A helical minibinder for a Roseobacteraceae aldolase

The target is 2,4-dihydroxyhept-2-ene-1,7-dioic acid aldolase from Roseobacteraceae, or possibly one domain of it.

Target sequence: MLSLHGHFATANGPKYLQQLCKHFGHKIEVEFTETEGTCHFVFGAAKMTADEAGLDVRFELEDPEAADSAKGVIDSHLERFAFREDFKNMEWTS

Starting binder, 87 residues: SFASAVEFLFEEVGGMRERARRAHARVPLDSSEVEARIAELARLVEHASRSGSDDDLQAAMDFHSKVNDLLTAYQRRVARLAALLNQ

Backbone model:
């Protein structure tokens, strides 16, 4: 079991949470509100929270080999959604 | 990047058209409003690509979210009708 936590400092946290959850919601099981969400990826659930300080994404991965995929799916989509902020990757810790 | 976001939106337009087509093939519920909104999104993405403007690309990205909501609602209506027809 590997715990991952990503943080993106931005005033637009709730907006990006909405964009992520809506984008994935036609592909996988997703539940969300304005400030919380869960995307049920095959490798593990992404649990998200957001406020005016930013967006937080947490994974609990049974397979630590899935870590790059988990980070990659979040980072690649935020790179597109947050193109104005020159986003590259979340601040990931494990 | 700007270019990566433009490519993403063009791919999304294609995916949205396929989602609408598959739903309509399942139950031929009128899809004309959804199709019109997808076409409008395509025009916004093309405009943003040519202008190179961050504002134009942001407008396309914001509209993409609205079109996705509309398409999702359409797909849910189709799924409900499909379930009723199979009873």
């Amino acid at each position: 079991m590997l715990s991952l936590h990503g943080h993106f400092a931005t005033a637009n946290g709730p907006k990006y949470l909405q964009q992520l959850c809506k984008h994935f919601g036609h592909k996988i099981e997703v539940e969300f509100t304005e400030t919380e969400g869960t995307c049920h990826f095959v490798f593990g659930a992404a649990k998200m929270t957001a406020d005016e300080a930013g967006l937080d994404v947490r994974f609990e991965l049974e397979d630590p080999e899935a870590a790059d995929s988990a980070k990659g799916v979040i980072d690649s989509h935020l790179e597109r959604f947050a193109f104005r902020e020159d986003f590259k990757n979340m601040e990931w810790t494990s | 990047s700007f270019a990566s976001a433009v490519e993403f939106l063009f791919e999304e337009v294609g995916g949205m058209r396929e989602r609408a087509r598959r739903a309509h093939a399942r139950v031929p519920l009128d899809s004309s409003e959804v199709e019109a909104r997808i076409a409008e999104l395509a025009r916004l993405v093309e405009h943003a690509s040519r202008s190179g403007s961050d504002d134009d690309l942001q407008a396309a990205m914001d509209f993409h979210s609205k079109v996705n909501d509309l398409l999702t609602a359409y797909q849910r209506r189709v799924a409900r009708l499909a379930a009723l027809l199979n009873q």

The site is mostly helical. One stretch of the target presents Lys15, Lys22, His23 and His26, and another presents Arg80, Phe81, Phe83 and Arg84. The binder meets them with its first and third helices. All structures and outcomes here are computed predictions, and real binding may differ. Each design mutates the reference, meaning the best binder so far, and is compared with it.

We begin with aspartate in place of Phe8 and asparagine in place of Asp55, and computed binding goes down sharply. In the reference, Phe8 on the first helix nestles against target His23, Arg80 and Phe81, while Asp55 on the third forms a salt bridge with target Arg84. Losing either the ring or the charge could matter, but the mutant cannot be placed reliably.

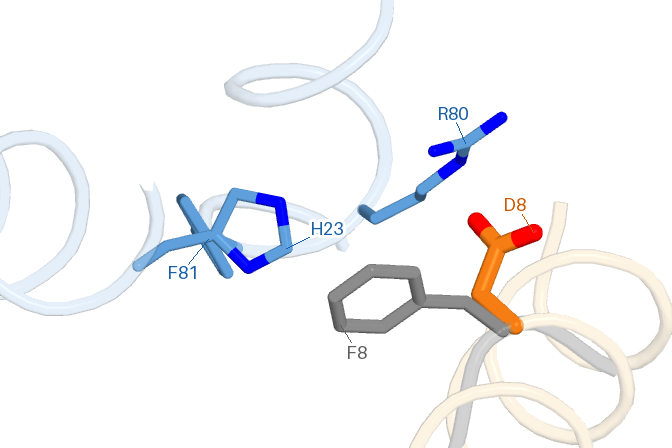
Aspartate (orange) in place of Phe8 (gray), overlaid on the reference pose, with target His23, Arg80 and Phe81 (blue). Dashes in these pictures mark polar contacts in a single prediction; the text goes by what most predictions agree on, which may be fewer bonds.

With leucine in place of Ser1 and tryptophan in place of Asp69, computed binding again goes far down. Ser1, at the chain's tip, only grazes target Glu79 and Phe83, whereas Asp69 on the third helix pairs with target Lys22. A bulky ring may fit poorly there, though the model offers no dependable complex to check.

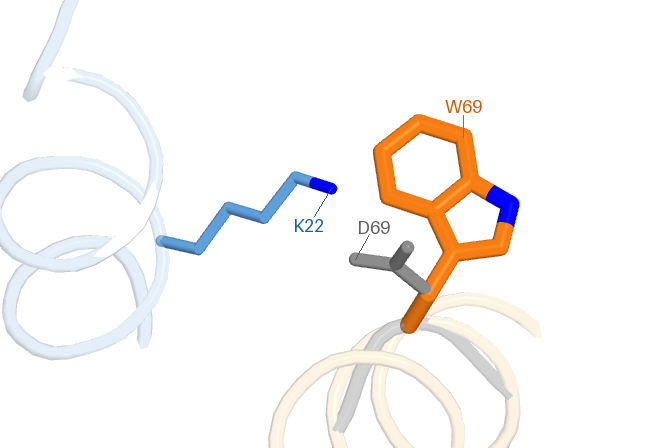
Tryptophan in place of Asp69, overlaid on the reference pose beside target Lys22.

Leucine in place of Glu12, with glutamine in place of Asp55, sends computed binding down steeply. Glu12 on the first helix only brushes target His23, and the mutant's position is uncertain. Both designs that neutralize Asp55 have fared badly, suggesting that its bridge to target Arg84 matters, although neither isolates it.

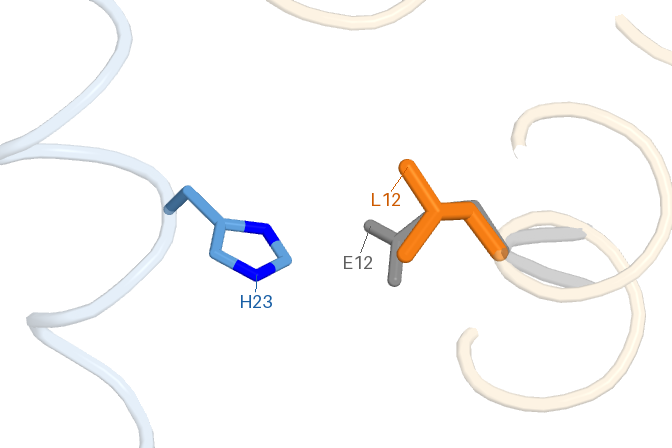
Leucine in place of Glu12, overlaid on the reference pose near target His23.

Next come aspartate in place of Gly15 and phenylalanine in place of Arg19, and computed binding goes up a great deal. On the first helix, Arg19 packs against and hydrogen-bonds to target His26; Phe19 keeps only the packing. Asp15 makes no lasting contact, but replacing glycine may steady the helix. Nearby, binder Phe8 gains target His77 and binder Glu12 now hydrogen-bonds to target His23, while binder Met61 leaves target Phe83. The helix seems better seated, through either mutation or both. This becomes the reference.

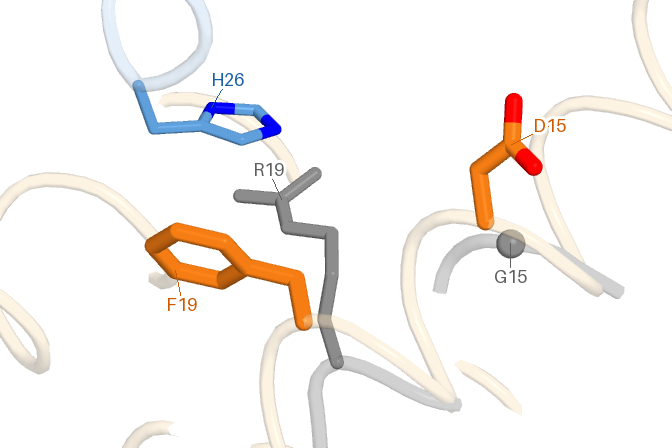
Phenylalanine in place of Arg19 and aspartate in place of Gly15, with target His26.

Glutamine in place of Asp62 and leucine in place of Asp69 take computed binding a long way down. These third-helix aspartates form salt bridges with target Lys15 and Lys22, respectively. Removing two negative charges opposite a basic surface may be too much, but no trustworthy pose emerges to separate their effects.

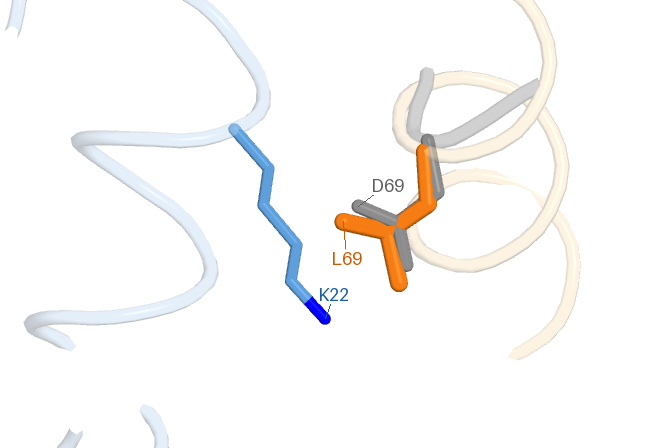
Leucine in place of Asp69, overlaid on the reference pose beside target Lys22.

With glutamate in place of Gln58 and aspartate in place of Asn68, computed binding stays about level. On the third helix, position 58 trades packing against target Phe83 for salt bridges to target Lys15 and Arg84. Asp68 still lies against target Lys22 and His26 and adds a hydrogen bond to the latter. The cost of stripping water from new charges may offset these gains. Neither mutation is kept.

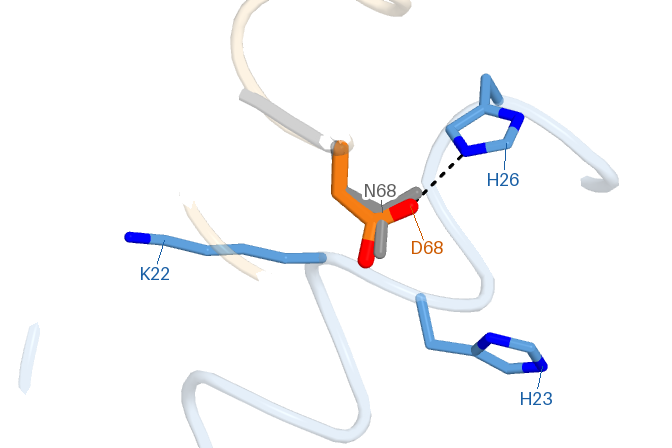
Aspartate in place of Asn68, with target Lys22, His23 and His26.

Putting glutamine in place of Ser65 and tyrosine in place of Asn68 drives computed binding down heavily. Gln65 rests against target Gln19 and Lys22, which the serine hardly reaches, and Tyr68 retains target Lys22 and His26. However, binder Ala5, Phe8 and Gln58 lose target Arg80, His77 and Phe83, respectively. The larger side chains may lever the binder out of position, outweighing a new bridge from binder Asp15 to target Lys27.

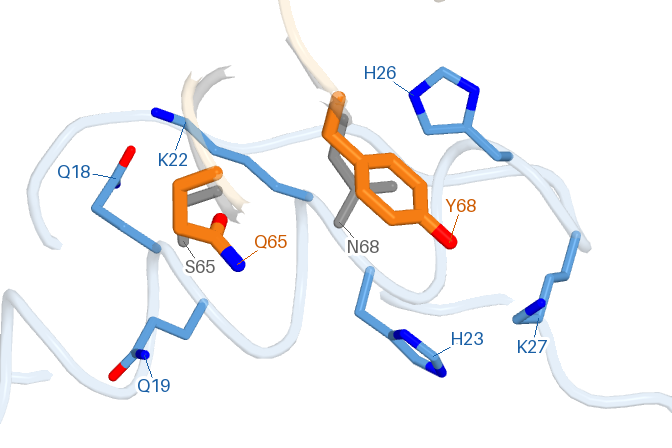
Tyrosine in place of Asn68 and glutamine in place of Ser65, with target residues including Gln19, Lys22 and His26.

Arginine in place of Ser1 and tryptophan in place of Leu57 bring computed binding far down. Leu57 on the third helix sits against target Phe83, where tryptophan may be too large, and the arginine adds positive charge near an already basic site. Both explanations are tentative, since the complex is no longer predicted with confidence.

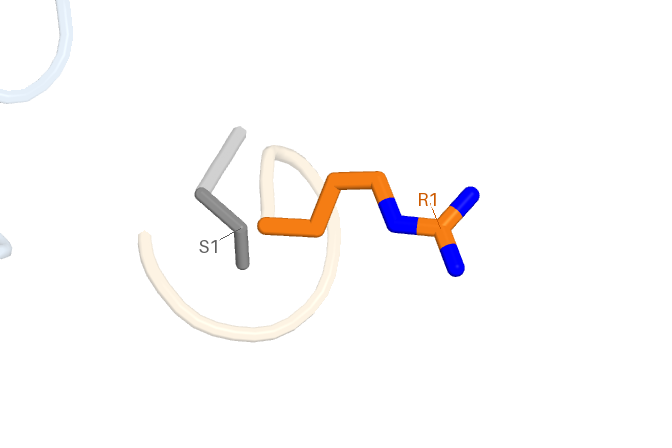
Arginine in place of Ser1, with no target residue close enough to draw.

Serine in place of Phe19, together with aspartate in place of Gln58, leaves computed binding essentially unchanged. Ser19 scarcely reaches target His26. Asp58 keeps target Phe83 and adds a salt bridge to target Arg84, while binder Asp62 loses its bridge to target Lys15. Gains and losses may cancel, or the ring at position 19 may be dispensable. The reference stands.

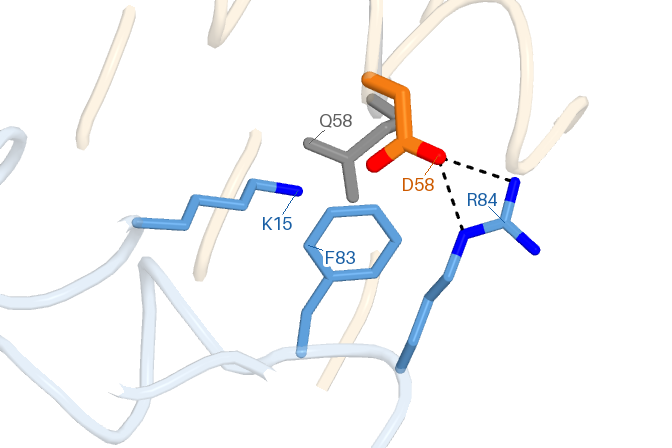
Aspartate in place of Gln58, with target Lys15, Phe83 and Arg84.

For tryptophan in place of Ser4 and histidine in place of Asp69, computed binding goes down by a wide margin. Trp4 on the first helix only skims target Arg80, as the serine does, and binder Ala5 loses its contact with that arginine. His69 stays against target Lys22 without the salt bridge. The design appears to give up interactions and get nothing back.

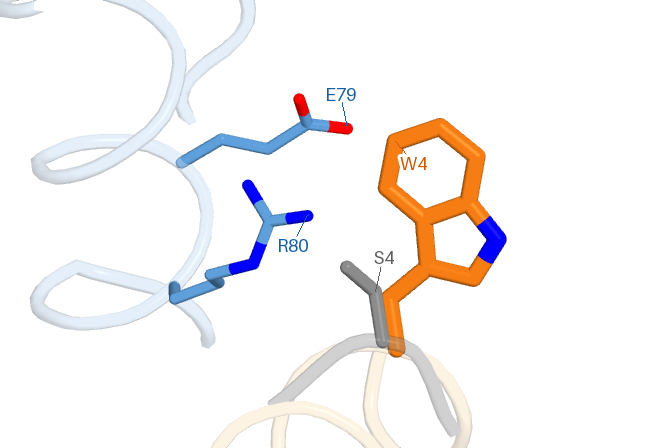
Tryptophan in place of Ser4, with target Glu79 and Arg80.

With leucine in place of both Phe8 and Phe19, computed binding goes down severely. Leu19 still meets target His26, but Leu8 holds only target Arg80 and Phe81, letting go of His23 and His77. Elsewhere, the first helix picks up contacts, while binder Asp62, Asp69 and Leu71 lose interactions with target Lys15, Lys22 and His26, respectively. A plausible reading is that leucine at position 8 cannot span both stretches of the site.

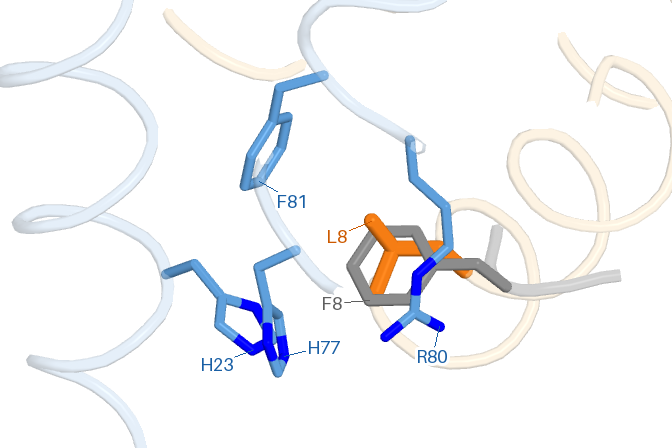
Leucine in place of Phe8, with target His23, His77, Arg80 and Phe81.

Glutamate in place of Gln58 is now paired with leucine in place of Asp69, and computed binding goes up. Glu58 again exchanges target Phe83 for bridges to target Lys15 and Arg84. Leu69 gives up the bridge to target Lys22 but still packs there, presumably along the lysine's hydrocarbon stem. Each mutation has appeared before without a gain, so context matters: perhaps leucine works here because Asp62 remains and Glu58 restores the binder's net charge. This design becomes the reference.

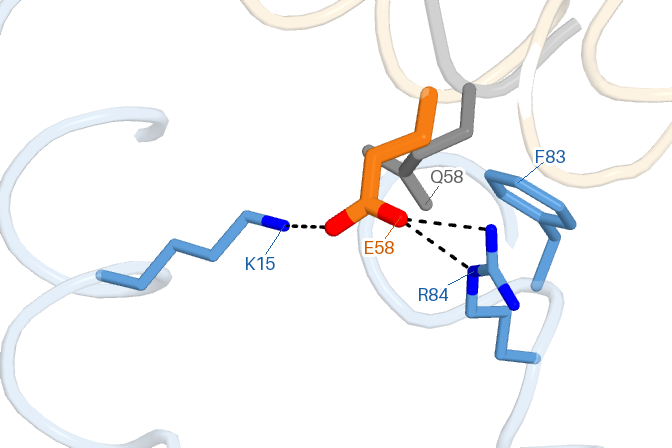
Glutamate in place of Gln58, with target Lys15, Phe83 and Arg84.

Histidine in place of Asn68 and valine in place of Leu70 move computed binding down. Like the asparagine, His68 lies against target Lys22, His23 and His26, and it adds hydrogen bonds to both histidines. Position 70 has no persistent contact either way. Binder Thr72 gains target His26, but binder Ala5 and Met61 both lose target Arg80, so local gains may come at a distant cost.

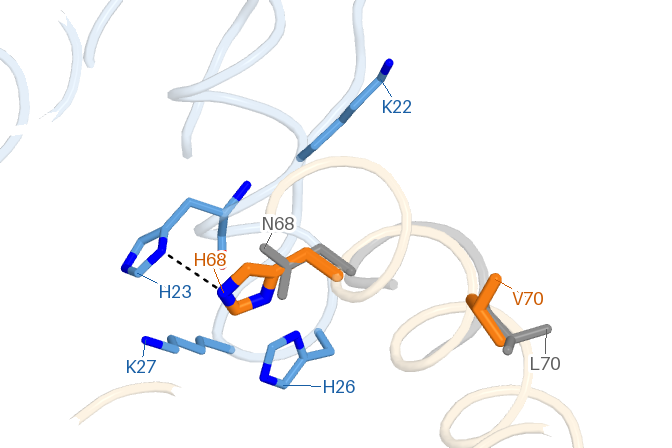
Histidine in place of Asn68 and valine in place of Leu70, with target Lys22, His23, His26 and Lys27.

When glycine in place of Ser4 accompanies histidine in place of Asn68, computed binding also goes down. His68 makes the same extra hydrogen bonds, position 4 remains at the fringe of target Arg80, and binder Ala5 again slips off that arginine.

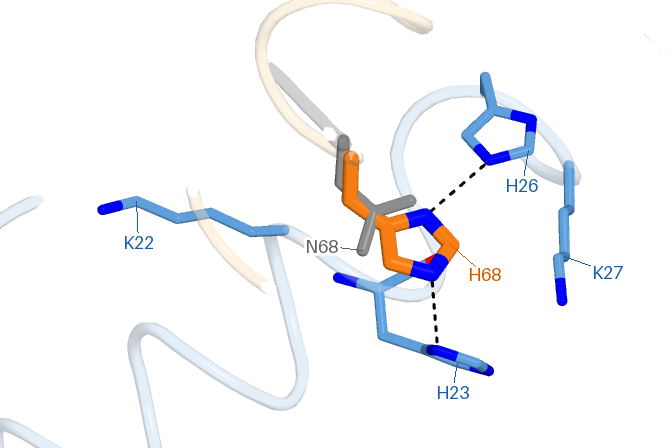
Histidine in place of Asn68, with target Lys22, His23, His26 and Lys27.

With threonine in place of Ser51 and histidine in place of Asn68, computed binding goes down once more. Neither side chain at position 51, on the second helix, steadily touches the target. His68 repeats its hydrogen bonds, and binder Met61 loses target Arg80. As the mutation shared by these three designs, His68 is the likely cause, perhaps because its ring shifts how the binder sits.

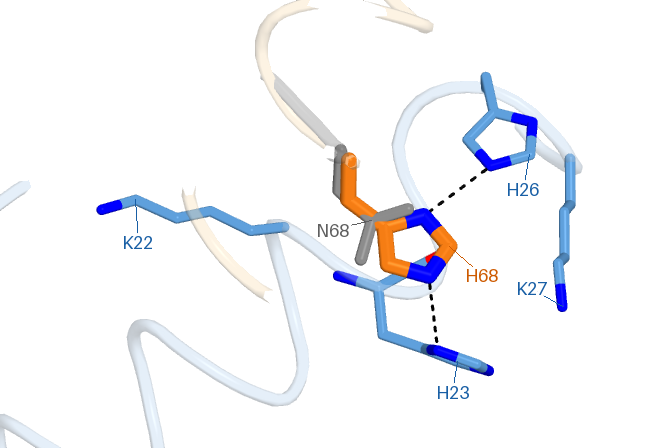
Histidine in place of Asn68, shown against target Lys22, His23, His26 and Lys27.

Glycine in place of Ser4 with glutamine in place of Met16 makes little difference to computed binding. Position 16 on the first helix has no stable contact before or after, and Gly4 stays marginal to target Arg80. Binder Ala5 loses that arginine here too, so this loss alone probably does not explain the earlier declines. Glycine looks tolerated, which strengthens the case against His68. The reference is retained.

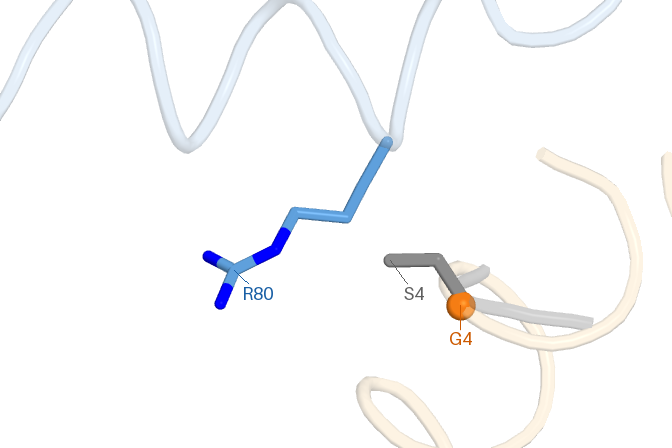
Glycine in place of Ser4, with target Arg80.

The best design overall carries Asp15, Phe19, Glu58 and Leu69. Its computed binding is far above that of the start, and its interface is predicted with confidence.

Final sequence: SFASAVEFLFEEVGDMREFARRAHARVPLDSSEVEARIAELARLVEHASRSGSDDDLEAAMDFHSKVNLLLTAYQRRVARLAALLNQ

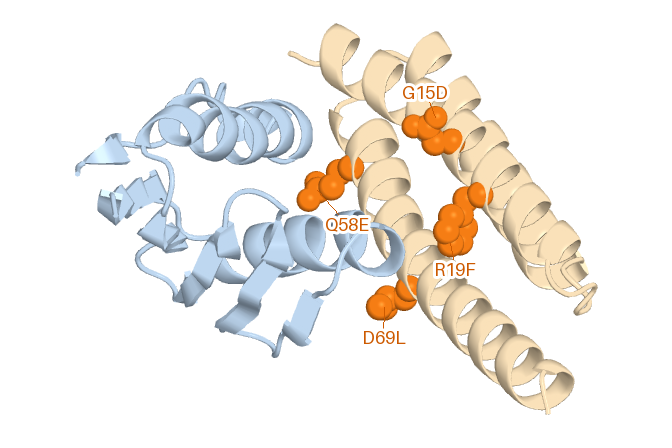
The final complex, with the target pale blue, the binder pale orange and the side chains that differ from the start as orange spheres.

The predictions favor a binder that spans both stretches of this basic, aromatic site. On the first helix, that means phenylalanine at position 8, reaching target His23, His77, Arg80 and Phe81, with Glu12 hydrogen-bonded to target His23. Asp15 and Phe19 are favored as a pair, though the ring against target His26 may not be essential.

On the third helix, they favor acidic side chains at positions 55 and 58, both facing target Arg84 and the latter also Lys15. Medium-sized hydrophobic residues supply the packing: Leu57 on target Phe83, Met61 on target Arg80 and Phe81, and, in company with Glu58, Leu69 on target Lys22. Binder Leu71, Thr72 and Gln75 gather around target His26 but are untested. Position 68 is best kept small and polar, since histidine and tyrosine both accompany lower computed binding, even where hydrogen bonds are gained. On the evidence of paired mutations, the predictions also discourage shrinking Phe8, neutralizing Asp55 or Asp62, and putting bulky rings at positions 4, 57 or 69.